# An antibody Fv against a DUF317 domain-containing protein

The target is a DUF317 domain-containing protein: MTVAPPGPGFSTSVEALRLREWLLGPGQATLVMDQFSADEFHLVVDDRADVHVNSKDGSFYLGWFPSGRPGTDGEGWKIAVTGTAKVRGYQMSFDTETPADVVAAAVARVLETSRRV

The starting Fv, with its heavy (HC) and light (LC) chains each numbered sequentially: VH: EVQLVESGGGLVQPGGSLRLSCAASGFKIRPASMNWVRQAPGKGLEWVGEIADFVDNSTTHYAESVKGRFTISRDDSKNSLYLQMNSLKTEDTAVYYCARDGPPYDYVPGYNLGFDPWGQGTTVTVSS VL: DIVMTQTPLSLSVTPGQPASISCKSSQSLLYSDGIYYLNWVLQKPGQSPQRLIYEVSKRASGVPDRFSGSGSGTDFTLKISRVEAEDVGVYYCMQSLRPATFGQGTKLEIK

This is the structural model for those sequences.
Amino acid sequence: MTVAPPGPGFSTSVEALRLREWLLGPGQATLVMDQFSADEFHLVVDDRADVHVNSKDGSFYLGWFPSGRPGTDGEGWKIAVTGTAKVRGYQMSFDTETPADVVAAAVARVLETSRRV
Amino acid sequence: EVQLVESGGGLVQPGGSLRLSCAASGFKIRPASMNWVRQAPGKGLEWVGEIADFVDNSTTHYAESVKGRFTISRDDSKNSLYLQMNSLKTEDTAVYYCARDGPPYDYVPGYNLGFDPWGQGTTVTVSS
Amino acid sequence: DIVMTQTPLSLSVTPGQPASISCKSSQSLLYSDGIYYLNWVLQKPGQSPQRLIYEVSKRASGVPDRFSGSGSGTDFTLKISRVEAEDVGVYYCMQSLRPATFGQGTKLEIK
Repeated sequence: MTVAPPGPGFSTSVEALRLREWLLGPGQATLVMDQFSADEFHLVVDDRADVHVNSKDGSFYLGWFPSGRPGTDGEGWKIAVTGTAKVRGYQMSFDTETPADVVAAAVARVLETSRRV
Repeated sequence: EVQLVESGGGLVQPGGSLRLSCAASGFKIRPASMNWVRQAPGKGLEWVGEIADFVDNSTTHYAESVKGRFTISRDDSKNSLYLQMNSLKTEDTAVYYCARDGPPYDYVPGYNLGFDPWGQGTTVTVSS
Repeated sequence: DIVMTQTPLSLSVTPGQPASISCKSSQSLLYSDGIYYLNWVLQKPGQSPQRLIYEVSKRASGVPDRFSGSGSGTDFTLKISRVEAEDVGVYYCMQSLRPATFGQGTKLEIK
């Protein structure tokens, strides 16, 4: 795909017609879940069959909600990282249709930033 | 043996301040949304506010009648919930309850299962 | 805010007879996740409130099966199939969508 973009006025329309092959569909949650060793993480399956992963020190949480997290508008995944007294933590979420491969990349990157995994 | 115990109630003049505490035992509050509910003498239950679990960044919400005057906080390491009440009015006279809204498991962040348990209540009287 | 309206506000029942309490909400309690956020709470005389029913019809742990909840949309009902002396108290419906709100309460007494 080496076609130079058209001049102003039509370049976005022509480029929008070019097909891309995005990864679609929720895929396999094992891509995410296999990153968590039992030595460092607790995995719990609740009564809704939703899956909750916590680091043993309480600083990391991942939730997998195949049918959407209760009380949300279709959250399929939730990640929460606990802050310190000086620096706030963060969270992120992905909807149920987000490919597990994409979530797994995010999880892998978050875990790489840890000094105590 | 799951319990919530409120403390810090008392008599205060209008315009005064009080800080209520709620101590949990037999479970962790960290995964739960925690709530304050009050009951004026001879009246029904009125929701005061909530503080979300850590997964939802401990976000707070308040009833309009207390917004700007009351502040909810939590200390998950002490397993405790707090209500700071400022600029108190006679209308704030009530029994104050804390309540958990979340699953009974320590590692499962909450979703709305209704309020359970409730604390025993602490009485706040605002009178000149 | 979602207004919760209970009827009746007071109920006097002969022991062993059924009781029914209606709760109506000012808008649907069905959330986009497919869950109805409707709860029933009992406050016995001199006690703290206690959870009775959640998600319309699910009994809390330790609640006898003579208590049942039903309803959908904006109309909900709590039924007690055979009232016992220990059932006296004030029954509240509560919606737990944000912000949470309670009905006015229904005082149940034994005749």

All structures and effects on binding are predictions rather than measurements, and they may be mistaken.

## The CDR-L1 and CDR-H1 loops

The first step pairs LC D33->S with LC Y36->N and scores above the starting design. In CDR-L1, the aspartate's hydrogen bond to the backbone of target G71 gives way to a serine that just grazes target S67, while LC Y37 settles against target P70. LC position 36 has no lasting contact before or after. Neither change can be credited alone, and both enter the reference, the design on which the next step is built and judged.

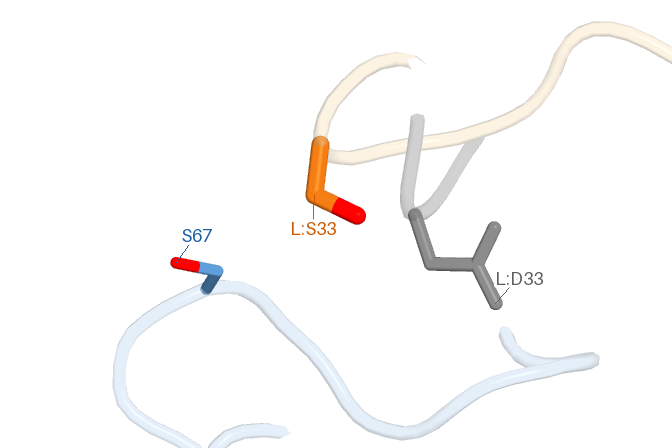
LC D33->S near target S67, with the old binder laid onto the new pose, the old side chain in gray, the new one in orange and the target's residues in blue. Throughout, dashed lines are the polar contacts of just the one model drawn; some don't hold up in repeat predictions, and the text doesn't count them.

HC R30->S scores below the reference and is dropped. The arginine reaches from CDR-H1 to hydrogen-bond with target T82 and the backbone of target G58. Serine keeps neither bond, probably because it is too short, and new contacts from HC F54, V55 and Y105 do not make up the difference.

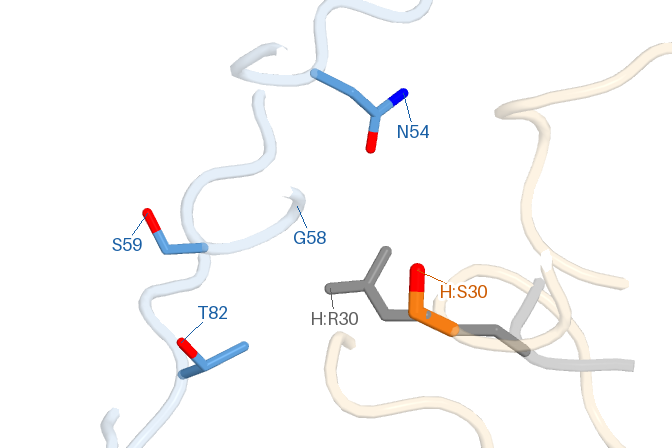
HC R30->S beside target N54, G58, S59 and T82.

Combining HC R30->L with LC R98->K gives a variant that scores far below the reference. It cannot be placed reliably on the target, and the pair is set aside. Leucine has no polar group to replace the arginine's bonds to target G58 and T82, whereas LC R98, in CDR-L3, has no persistent contact to lose. Suspicion falls on the HC change, though this step does not isolate it.

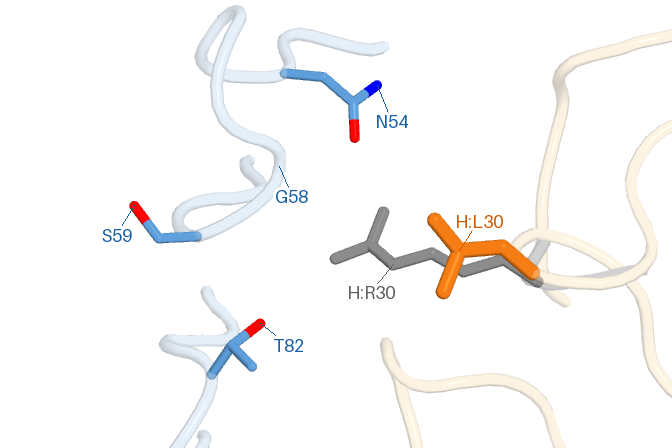
HC R30->L laid onto the earlier design's pose, near target G58 and T82.

LC I35->Y scores level with the reference, so isoleucine stays. This CDR-L1 residue only brushes target R48, and the larger tyrosine rests firmly against it. Aromatic rings often pair well with arginine, but here the added contact brings no clear predicted benefit.

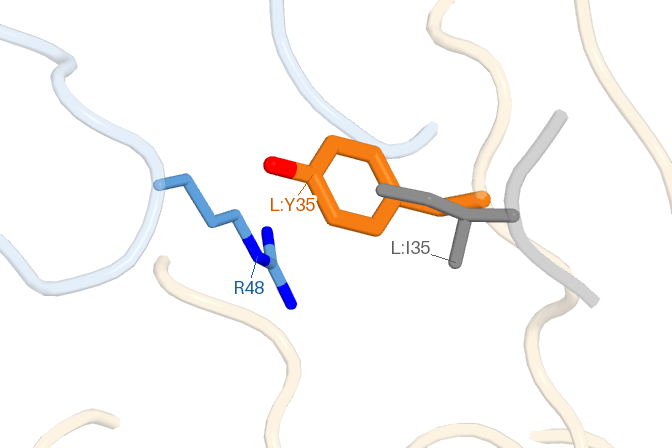
LC I35->Y next to target R48.

## The target's strands and neighbouring loops

With HC P109->I and LC Y37->F, the design scores below the reference, and neither is kept. The CDR-H3 proline lies against target H52 and Y61, but isoleucine retains only Y61. In CDR-L1, phenylalanine meets target P70 as tyrosine does. The cost could lie in the lost histidine contact, a less constrained loop or the missing hydroxyl.

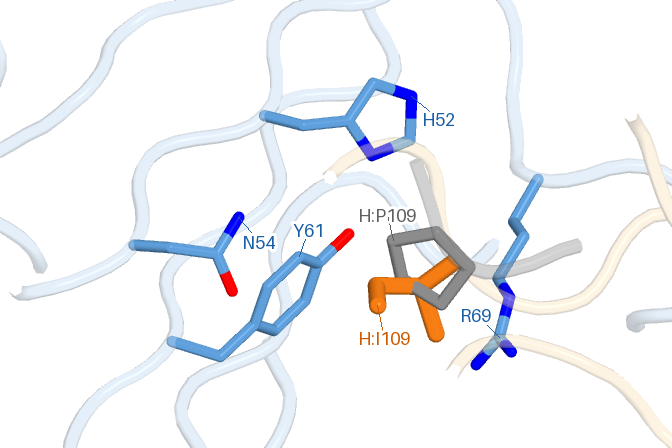
HC P109->I among target H52, N54, Y61 and R69.

HC R30->I, made alone, scores far below the reference and is discarded. As with leucine, no dependable model of the complex emerges. A hydrocarbon side chain cannot donate hydrogen bonds to target G58 or T82, and the serine, leucine and isoleucine variants together suggest that this site needs both reach and polarity.

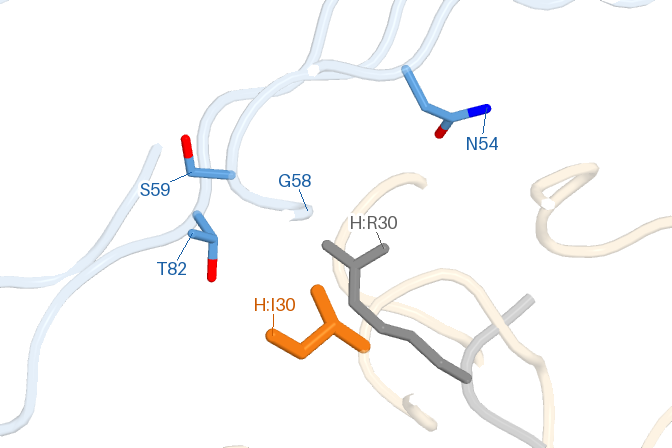
HC R30->I with target N54, G58, S59 and T82.

Next, LC L97->T scores below the reference, which keeps its leucine. That CDR-L3 side chain makes glancing contact with target G71, and the shorter, more polar threonine has no regular partner. So faint a contact explains little, although leucine may also help support the surrounding loops.

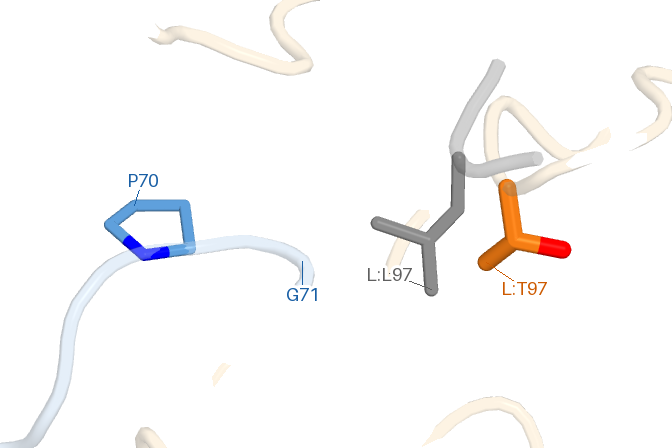
LC L97->T near target P70 and G71.

The pairing of HC V108->I and LC R98->K scores above the reference and replaces it. In CDR-H3, isoleucine preserves valine's packing against target V44 and H52 and extends it to target D46. Hydrogen bonds also appear from HC N57 to target R88 and from the HC N112 backbone to target R48. The extra methylene plausibly covers the strand surface better. The lysine, like the arginine before it, holds no stable contact here, but an indirect contribution cannot be excluded.

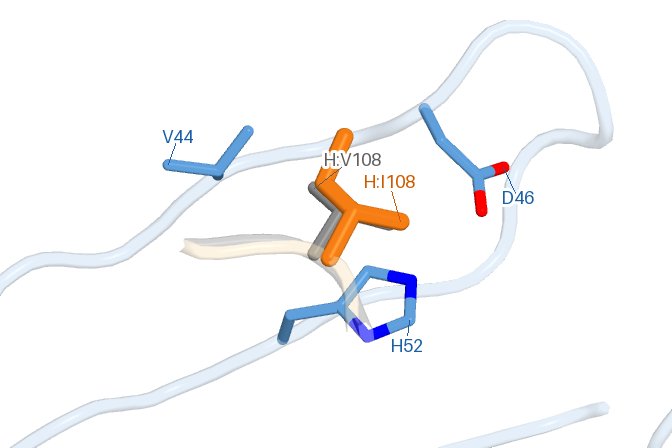
HC V108->I against target V44, D46 and H52.

## Around target R48 and the S67–T72 loop

LC S33->D scores above the reference and is carried forward. Where serine grazes only target S67, aspartate lightly meets target R48 and P70 as well, and LC Y31 gains contact with target G68. Hydrogen bonds from HC N57 to target R88 and from HC Y111 to target D47 are lost. A negative charge near target R48 may be what helps. Since this restores the starting residue, the first step's gain may have come from LC Y36->N, or the preference at LC position 33 may depend on its surroundings.

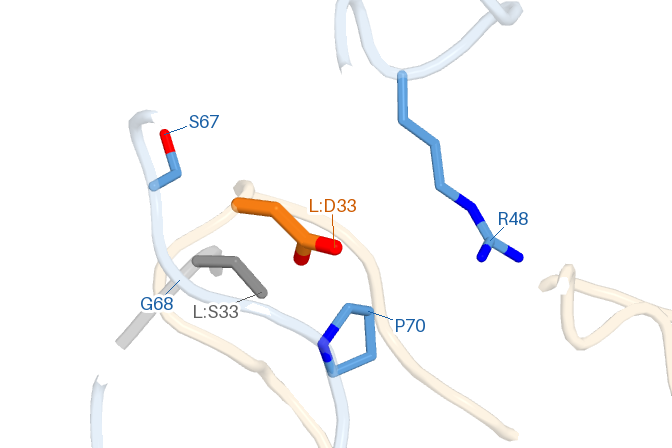
LC S33->D with target R48, S67, G68 and P70.

Together, HC D56->Y and LC Y31->Q score far below the reference and are rejected. The variant's position on the target is uncertain, so only the old contacts offer clues. HC D56, in CDR-H2, forms salt bridges with target R69 and K78, which a neutral tyrosine cannot do. LC Y31 lies along target G68, R69 and P70 and hydrogen-bonds to that loop's backbone at R69 and T72. Glutamine is polar but lacks the broad ring. Either loss, or both, could account for the drop.

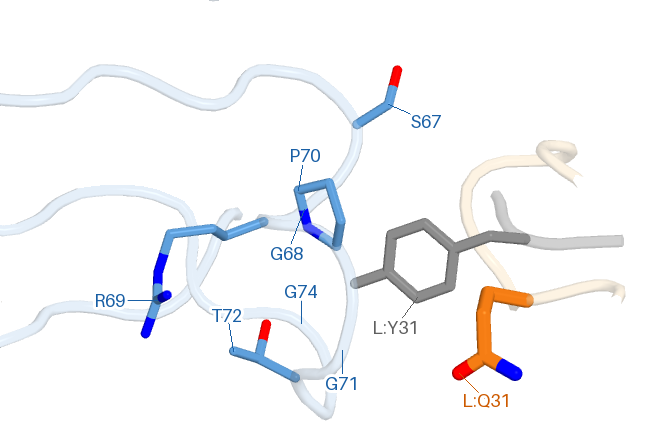
LC Y31->Q beside target residues S67 through T72 and G74.

A step joining HC V55->I to LC S32->L scores about the same as the reference and is not adopted. In CDR-H2, isoleucine keeps valine's contacts with target Y61 and K78, adds target R69 and A80, and hydrogen-bonds to that lysine through its backbone. In CDR-L1, leucine gives up serine's bond to the backbone of target S67 and merely skims target S67 and G74. A gain and a loss may cancel, or both changes may be nearly neutral.

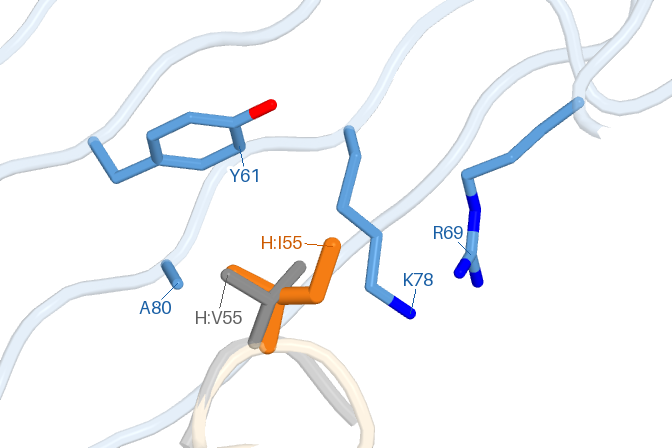
HC V55->I among target Y61, R69, K78 and A80.

HC Y111->A scores far below the reference, so tyrosine remains. Its ring extends from CDR-H3 onto target D46 and R48, and alanine engages neither. LC Y31 also shifts, losing target G68 and R69 in favor of G71. This suggests that HC Y111 both supplies contact surface and helps hold the light chain in register with the target loop.

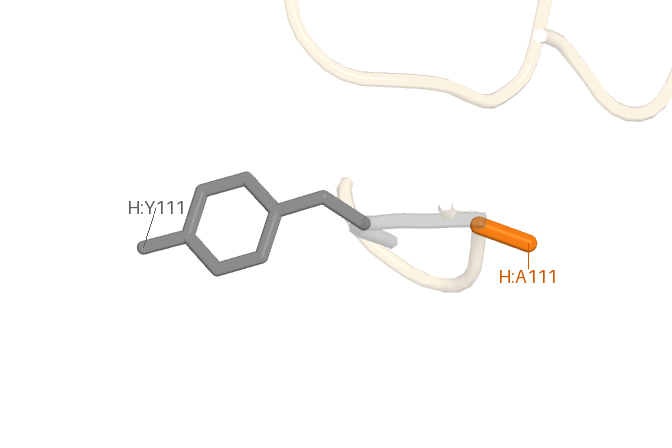
HC Y111->A, with the old binder laid onto the new pose.

## The margins of the contact surface

The variant carrying HC A52->R and LC V56->A scores above the reference, and both changes are retained. The contacts do not explain why. In CDR-H2, an alanine with no settled partner becomes an arginine close to target R69, an arrangement that would ordinarily be repulsive. LC position 56, in CDR-L2, has no sustained contact in either form.

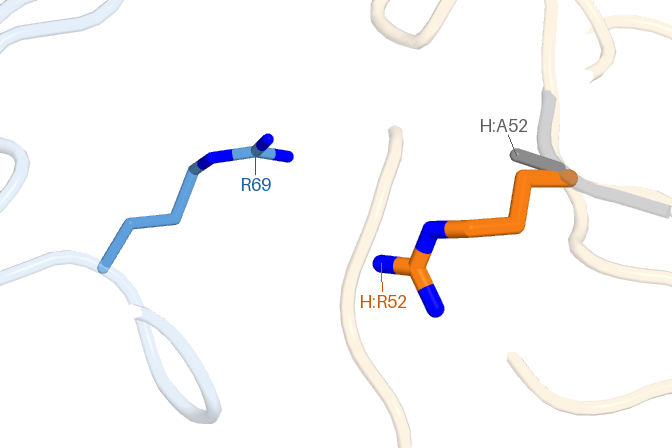
HC A52->R near target R69.

HC L113->R with LC L97->Y scores far below the reference and goes no further. The CDR-H3 leucine only brushes target R48, while arginine forms a salt bridge with target D47 but presses against the like-charged R48. In CDR-L3, tyrosine sits on target G71, as leucine now does. Meanwhile LC Y31 again loses its hold on target G68 and R69. Repulsion or added bulk may unsettle this region, but the two changes cannot be separated.

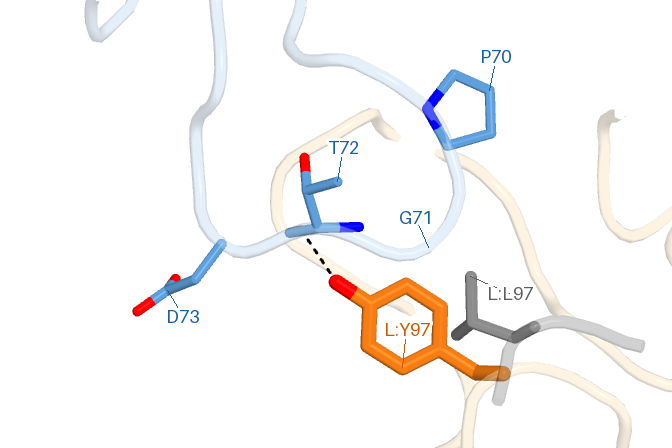
LC L97->Y beside target P70, G71, T72 and D73.

## CDR-H2 and the patch around target Y61

HC F54->T scores far below the reference and is left behind. Phenylalanine covers target Y61 and A80, a largely nonpolar patch on the strands, whereas the threonine variant has no well-defined binding mode. A small polar side chain is probably unable to bury the same surface.

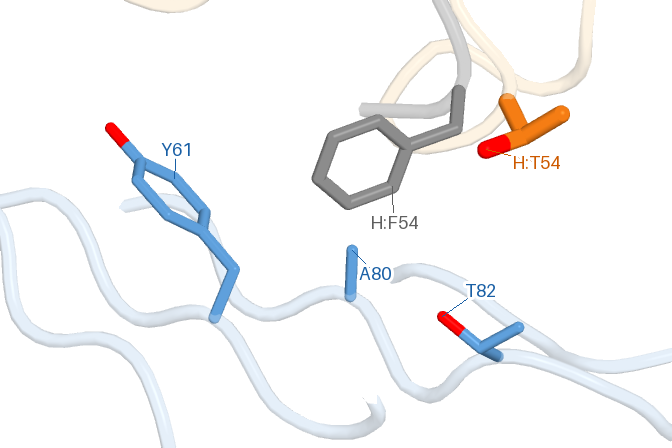
HC F54->T laid onto the earlier design's pose, near target Y61, A80 and T82.

HC V55->L also scores far below the reference, leaving valine in place. Leucine still meets target Y61 and K78, and it adds packing and a backbone hydrogen bond with target R69. Around it, however, HC D56 loses its salt bridge to target K78, HC R30 its bond to target G58, and HC N57 its packing against target Q91. Because the earlier isoleucine variant holds level, albeit with a second change, shape seems to matter more than size: valine and isoleucine branch at the beta carbon, and leucine one carbon farther out.

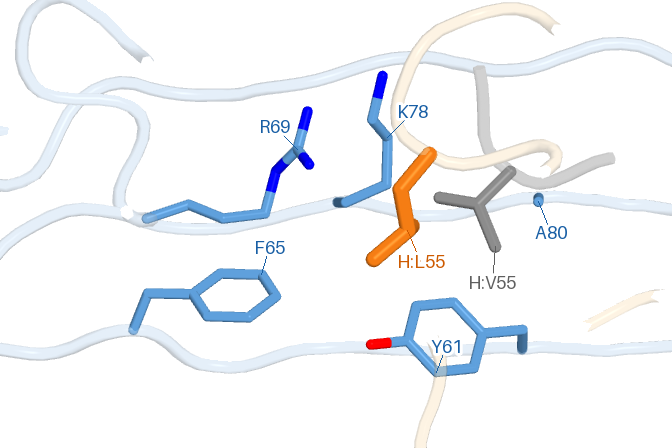
HC V55->L among target Y61, F65, R69, K78 and A80.

## The interface as a whole

The best design is the reference established by HC A52->R and LC V56->A, which also carries HC V108->I, LC Y36->N and LC R98->K. It scores far above the start, and its interface is predicted with confidence.

Its sequence: VH: EVQLVESGGGLVQPGGSLRLSCAASGFKIRPASMNWVRQAPGKGLEWVGEIRDFVDNSTTHYAESVKGRFTISRDDSKNSLYLQMNSLKTEDTAVYYCARDGPPYDYIPGYNLGFDPWGQGTTVTVSS VL: DIVMTQTPLSLSVTPGQPASISCKSSQSLLYSDGINYLNWVLQKPGQSPQRLIYEASKRASGVPDRFSGSGSGTDFTLKISRVEAEDVGVYYCMQSLKPATFGQGTKLEIK

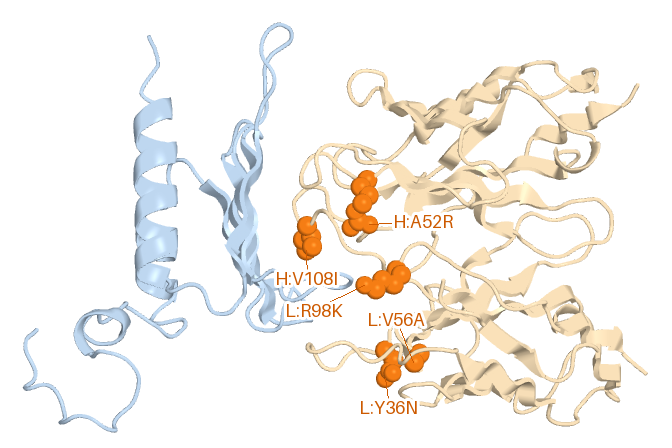
The final complex, with the target in pale blue, the binder in pale orange and the side chains that differ from the start as orange spheres.

On the target's strands, the predictions favor well-fitted nonpolar side chains: an aromatic ring at HC 54 over target Y61 and A80, a beta-branched residue at HC 55, and probably isoleucine at HC 108 and proline at HC 109. Polar anchors accompany them, with arginine at HC 30 reaching target G58 and T82 and, on the evidence of a paired change, an acid at HC 56 facing target R69 and K78.

Along the target's loops, they favor aspartate at LC 33, leucine at LC 97 and probably tyrosines at LC 31 and 37. Tyrosine is strongly preferred to alanine at HC 111, although it is not among the final model's steady contacts.

The changes to avoid are those that shorten HC R30 or make it nonpolar, strip the rings from HC F54 or Y111, put leucine at HC 55, or combine arginine at HC 113 with more bulk at LC 97. In these models, a new contact seldom pays for disturbing the established anchors.